The target is a DUF3828 domain-containing protein.

Target sequence: MLKKVLLLPALLLLFTNCKKEDPSKKSIIQNTATESHTTVPAQKSKDNAQMETVKTFLKWYKNNENKLYGFNTVKGGSQTETETPVNYYVDFDEVEKEIKFLKNSDLFSQKFLSAYEQRYKDGNENFKQHPANDGPPENFDYDYFFLTQEDYQSDLKDIEAINFNIKPVNDMLCSVEFHLKNCGMTYRYILHKADQWQIDSIENISS

Starting minibinder sequence: MTEEQKEIIKELEEMIAAIGERPNPGYFLLKVRELMAMDEEGKEEARKLYRLYRLERRKYNASQGR

All structures and outcomes here are computed predictions rather than measurements, and real binding may differ.

## Round 1: R51→D

R51→D, in the binder's third helix, gives a poorer predicted binder than the starting design, our first reference. The arginine rests against target S78 and forms a salt bridge with target D134. Aspartate only grazes S78 and, being negative, cannot pair with D134. The lost packing and charge pairing probably explain the decline.

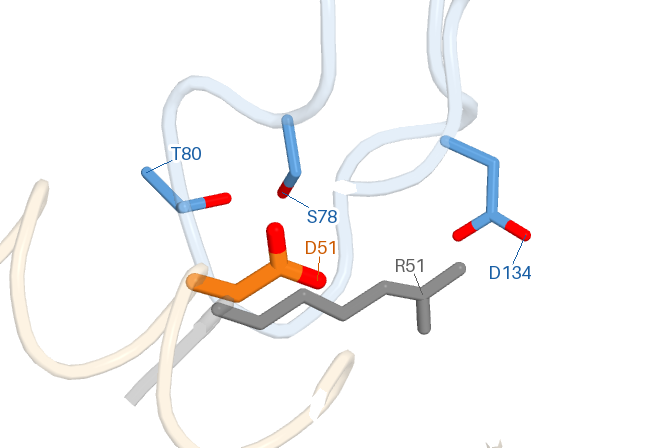
R51→D, with the old side chain in gray, the new one in orange, and target residues S78, T80 and D134 in blue. Here and below, any dashes link polar atoms that lie close in one sampled model; the text counts only contacts that most of the models share.

## Round 2: P25→K

With P25→K in binder helix 2, predicted binding is much weaker. Proline lies against the ring of target Y69, a good match for its compact, nonpolar shape. The lysine variant cannot be placed reliably on the target, so the importance of that fit is an inference from the reference alone.

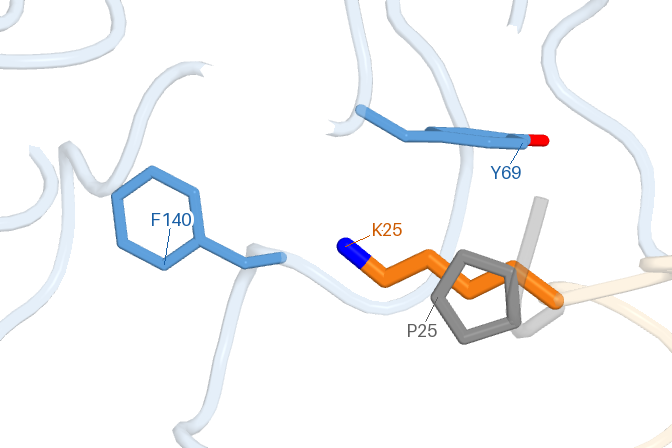
Binder substitution P25→K beside target Y69 and F140.

## Round 3: R58→V

R58→V, in binder helix 3, is predicted to be neutral. Arginine donates a hydrogen bond to target Q79, whereas valine makes no lasting contact. That bond seems to add little here, perhaps because water can satisfy the same polar groups. The reference keeps R58.

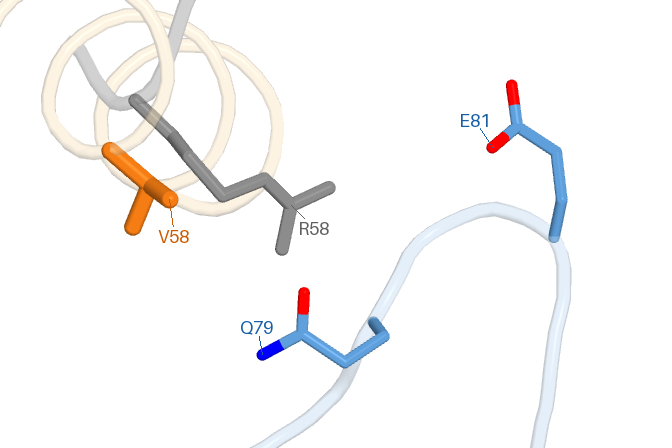
Binder substitution R58→V with target Q79 and E81.

## Round 4: R66→Q

The modelled interaction gets stronger with R66→Q at the binder's C-terminus, and this variant becomes the reference. Arginine leans on target N66, while glutamine hydrogen bonds to that residue's backbone. A neutral amide can both donate and accept hydrogen bonds, which may suit this stretch of target helix.

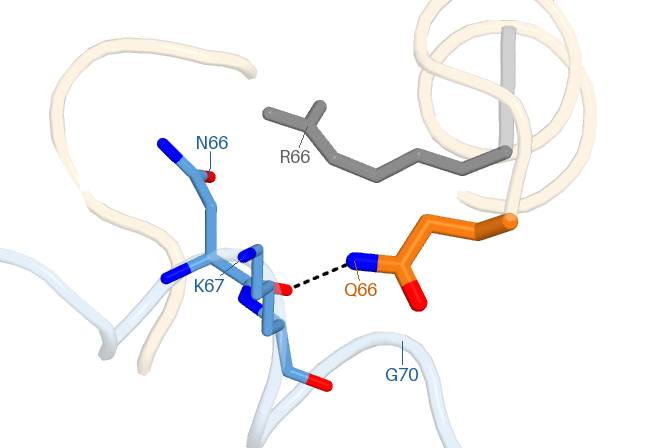
Binder substitution R66→Q near target N66, K67 and G70.

## Round 5: G20→P

G20→P, in the loop before binder helix 2, is predicted to be beneficial and is carried forward. Both residues merely brush target N66, so direct contact does not explain the gain. Proline restricts the backbone and may hold the loop in a useful shape. Elsewhere, binder R51 gains packing against target Q79, and binder R58 moves its hydrogen bond from target Q79 to N72.

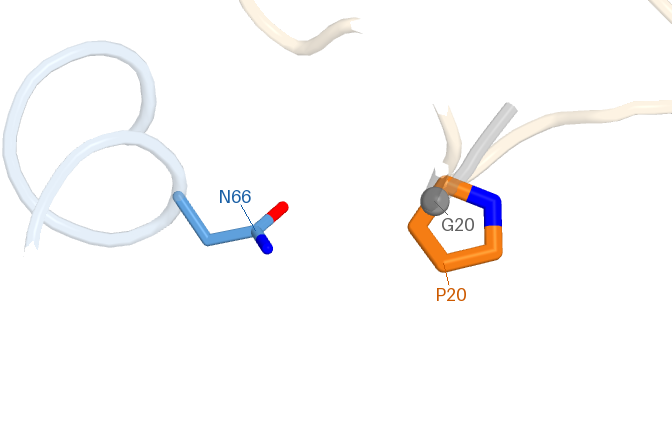
Binder substitution G20→P next to target N66.

## Round 6: Y27→N

Y27→N, in binder helix 2, makes a far poorer predicted binder. Tyrosine hardly meets target Q149, whereas asparagine packs against it and forms a hydrogen bond between their backbones. However, binder P23 loses its packing with target E65 and Y69, and binder N24 trades its hydrogen bond to Y69 for one to E65. Disturbing this loop seems to outweigh the local gain.

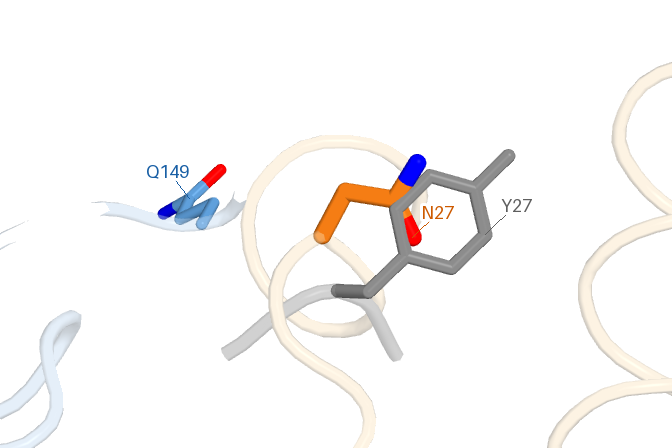
Binder substitution Y27→N alongside target Q149.

## Round 7: L29→K

The variant with L29→K in helix 2 is predicted to bind more weakly. Leucine sits against target P136 and D141. Lysine keeps the P136 contact and hydrogen bonds to the backbone of target F140, but forms no salt bridge with D141. Binder N24 also loses its hold on target Y69, suggesting that the longer, charged side chain unsettles the nearby loop.

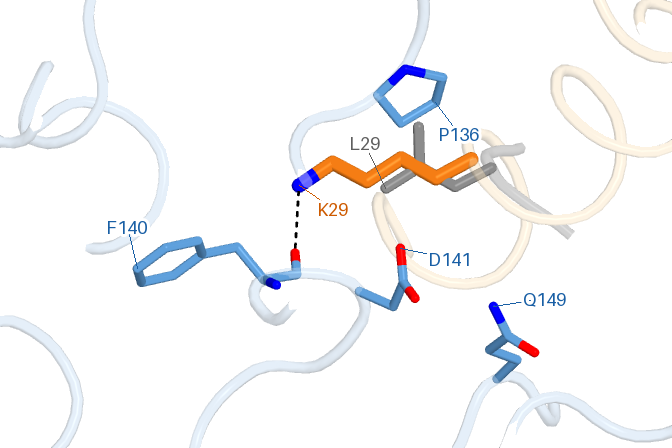
Binder substitution L29→K among target P136, F140, D141 and Q149.

## Round 8: L30→K

Predicted binding is stronger with L30→K, also in binder helix 2. Leucine packs against target Q149, and lysine preserves that contact while adding a salt bridge to target E150. Its hydrocarbon stem can stand in for leucine, and its charged tip probably supplies the gain. The reference now carries P20, K30 and Q66.

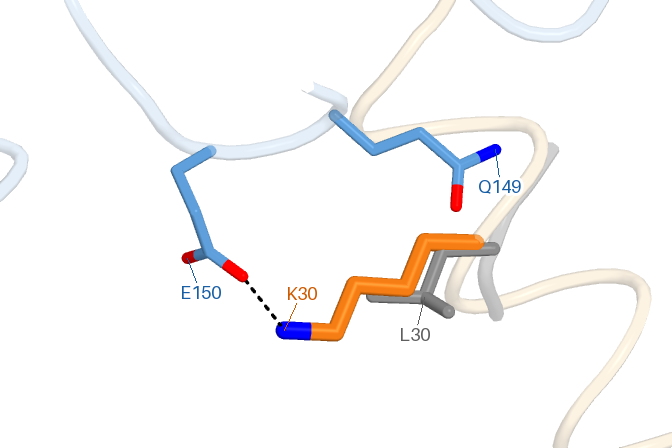
Binder substitution L30→K with target Q149 and E150.

## Round 9: N24→R

N24→R, in the binder loop before helix 2, is predicted to be strongly deleterious. Asparagine hydrogen bonds to target Y69, D143 and Y152 and nestles against the tyrosines. Arginine gives up this network for a salt bridge with target D151, and binder G26 loses its backbone hydrogen bond to target Q149. The site appears to need a short polar side chain.

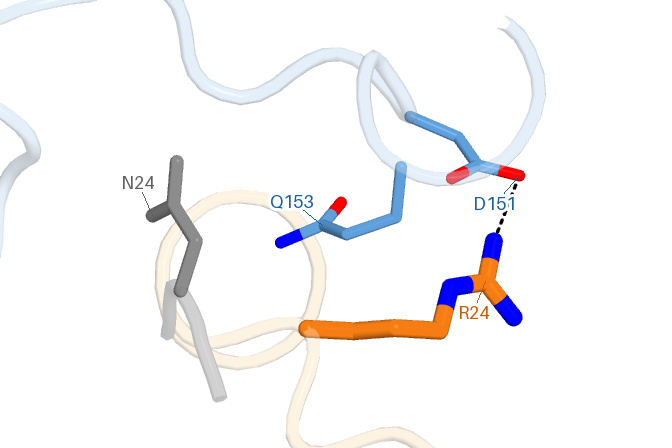
N24→R with target D151 and Q153, the old binder overlaid on the new pose.

## Round 10: R33→G

The modelled interaction gets weaker with R33→G in binder helix 2. Arginine lies along target P136, hydrogen bonds to its backbone and forms a salt bridge with target D141. Glycine, lacking a side chain, retains only a faint contact with P136. These losses are the likely cause, and glycine's flexibility may also destabilize the helix.

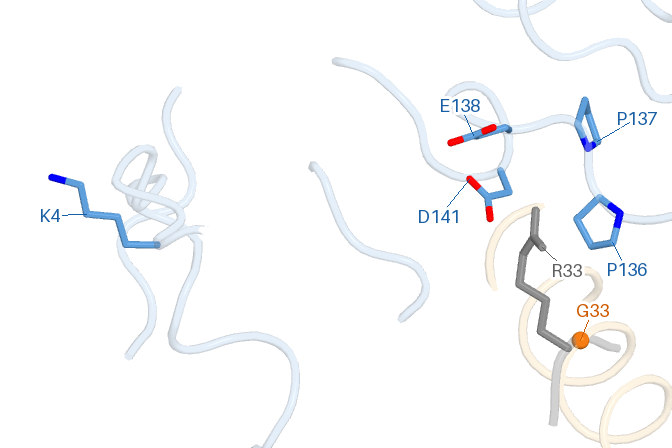
Binder substitution R33→G near target P136, P137, E138 and D141.

## Round 11: R47→E

With R47→E in helix 3, the binder is predicted to bind far more weakly. Arginine packs against target D134 and pairs with its charge. No dependable bound arrangement emerges for the variant, but replacing an attraction with a repulsion between carboxylates is a plausible explanation.

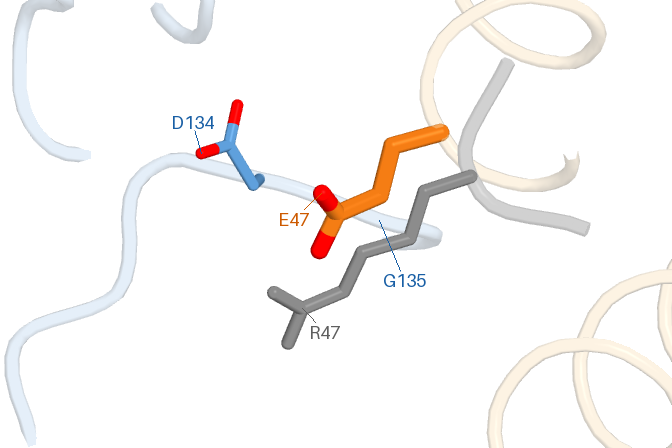
Binder substitution R47→E beside target D134 and G135.

## Round 12: Q66→E

Q66→E, at the binder's last residue, is predicted to be deleterious. In the current reference, glutamine hydrogen bonds to the backbone of target K67 and rests against K67 and G70. Glutamate has nearly the same shape but finds no stable contact. Its charge, or its side chain's inability to donate a hydrogen bond, may be responsible.

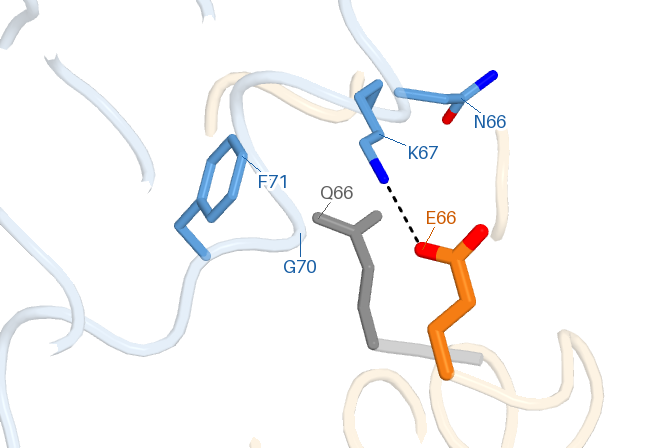
Binder substitution Q66→E with target N66, K67, G70 and F71.

## Round 13: Q66→R

Q66→R restores the binder's original terminal residue, and predicted binding is weaker. Arginine exchanges glutamine's contacts with target K67 for a hydrogen bond to the backbone of target G70, packing against G70 and F71, and a salt bridge with target E94. It also approaches the positive target K97, and binder R58 loses its hydrogen bond to target Q79. These mixed changes offer no single explanation, but rounds 4 and 12 likewise favor the neutral amide.

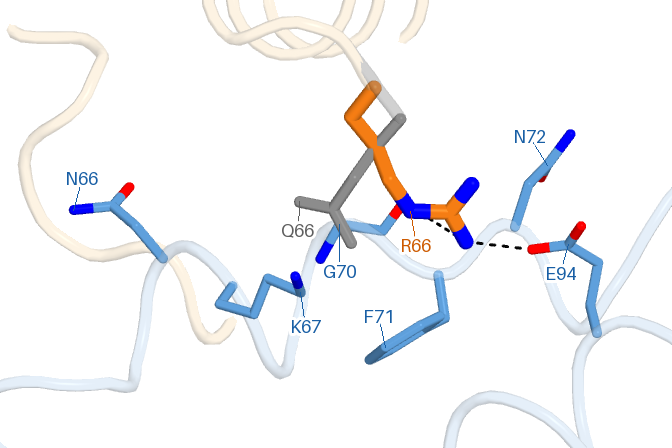
Binder substitution Q66→R among target K67, G70, F71 and E94.

## Round 14: P23→F

P23→F, in the loop before helix 2, yields a much poorer predicted binder. Proline fits against target E65, N66 and Y69. Phenylalanine loses this packing and instead makes a hydrogen bond from its backbone to target Q153, while binder N24 parts from target Y69. The loop probably depends on proline's small size and rigidity.

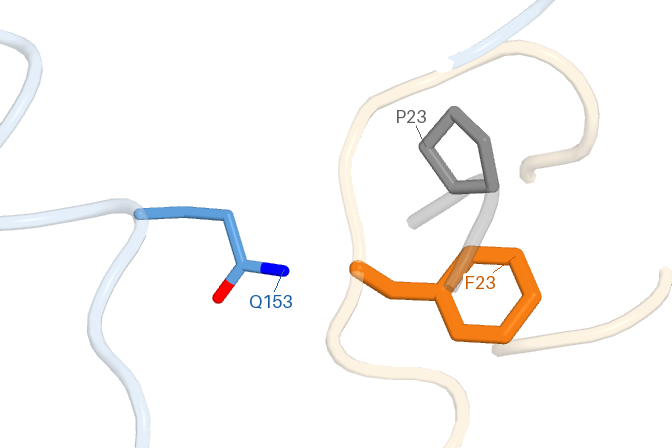
P23→F with target Q153, the old binder superimposed on the new pose.

## Round 15: R51→K

R51→K, in binder helix 3, weakens the modelled interaction. Arginine packs against target S78 and Q79 and forms a salt bridge with target D134, whereas lysine only skims these residues. Together with round 1, this suggests that positive charge alone is insufficient, and that arginine's reach and flat guanidinium group matter.

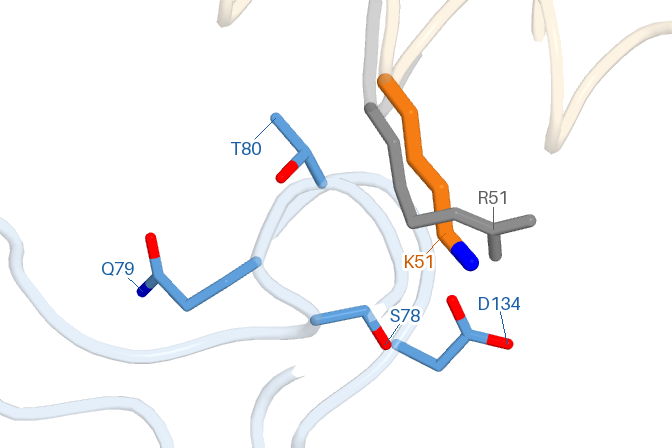
Binder substitution R51→K near target S78, Q79, T80 and D134.

## Round 16: Y60→T

Predicted binding is far weaker after Y60→T in binder helix 3. Tyrosine has only a glancing contact with target N66 and threonine has no persistent one, which hardly explains so large an effect. Elsewhere, binder N24 loses its hydrogen bonds to target Y69 and D143. The tyrosine may support the binder's own structure and so help position the loop.

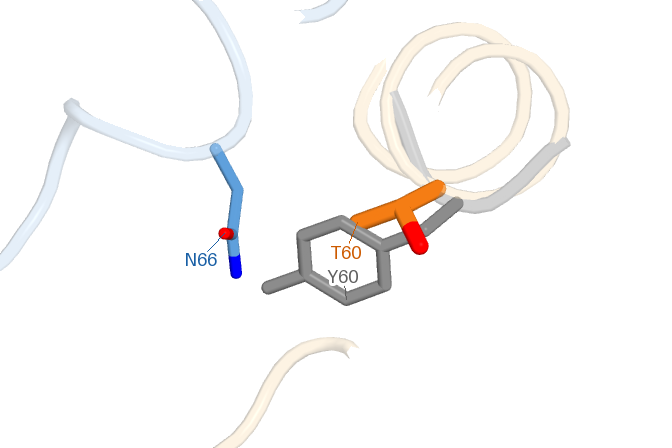
Y60→T with target N66, the old binder aligned to the new pose.

## Round 17: R54→V

R54→V, in binder helix 3, is predicted to be highly deleterious. Arginine reaches a target loop and hydrogen bonds to the backbone of G76, which a short, nonpolar valine side chain cannot do. The variant's placement is too uncertain to compare contacts. Still, the contrast with round 3 suggests that arginine hydrogen bonds can differ greatly in value.

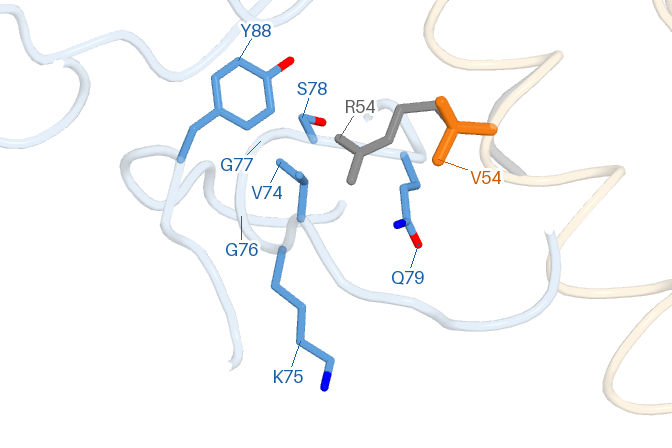
R54→V with target V74 through Q79 and Y88, the variant overlaid on the earlier design's pose.

## Round 18: G26→L

The modelled interaction gets much weaker with G26→L, near the start of binder helix 2. Glycine approaches closely enough for its backbone to hydrogen bond with target Q149. Leucine probably lacks room there, although this remains an inference because the variant has no reliable position on the target.

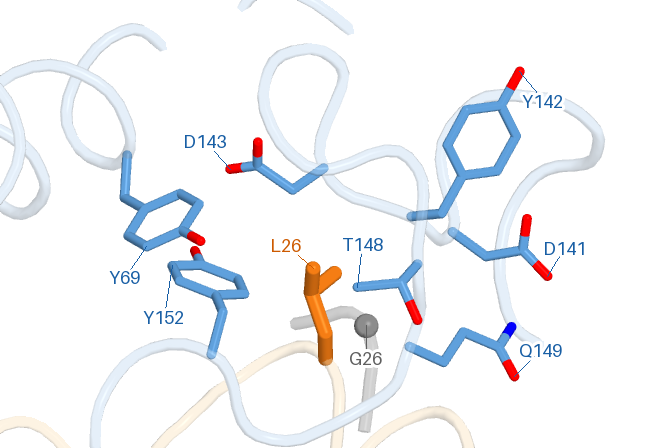
Binder substitution G26→L among target Y69, D141, D143, Q149 and Y152.

## What the predictions favor

The best design carries G20→P, L30→K and R66→Q. It is a far better predicted binder than the starting design, and its interface is modelled with confidence.

Final sequence: MTEEQKEIIKELEEMIAAIPERPNPGYFLKKVRELMAMDEEGKEEARKLYRLYRLERRKYNASQGQ

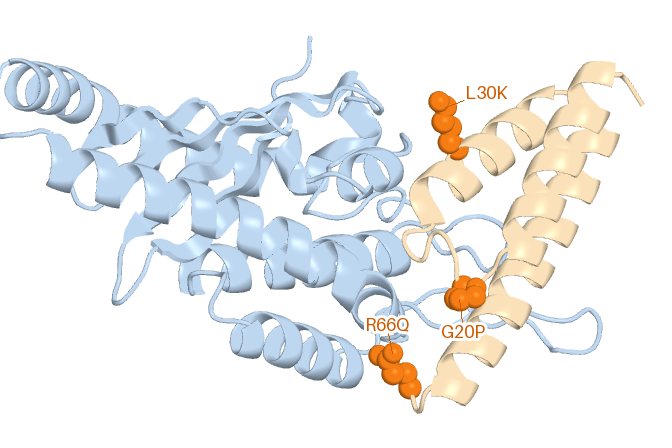
The final complex, with the target in pale blue, the binder in pale orange and the side chains that differ from the start as orange spheres.

The predictions favor compact residues where the binder's loop enters helix 2. Binder P23 and P25 lie against target Y69, binder N24 hydrogen bonds to target Y69, D143 and Y152, and binder G26 brings its backbone up to target Q149. Binder P20, Y27 and Y60 are also preferred, possibly because they support this geometry.

Along helix 2, binder L29, V32 and M36 provide a nonpolar surface for target P136, joined by Y50 from helix 3, although only L29 is tested among these. The target's acidic loops favor well-placed positive side chains: binder K30 for target E150, binder R33 for target D141, and binder R47 and R51 for target D134. The target's backbone is best served by arginine at binder position 54 and neutral glutamine at 66, while position 58 tolerates valine.

The predictions disfavor bulky replacements at binder positions 23 to 26, small polar residues in place of Y27 or Y60, acids facing target D134, and either charge at binder position 66. They also argue against shortening binder R33 or R54, and against lysine at 29 or 51. The favored additions are those that leave the binder's loop seated against target Y69.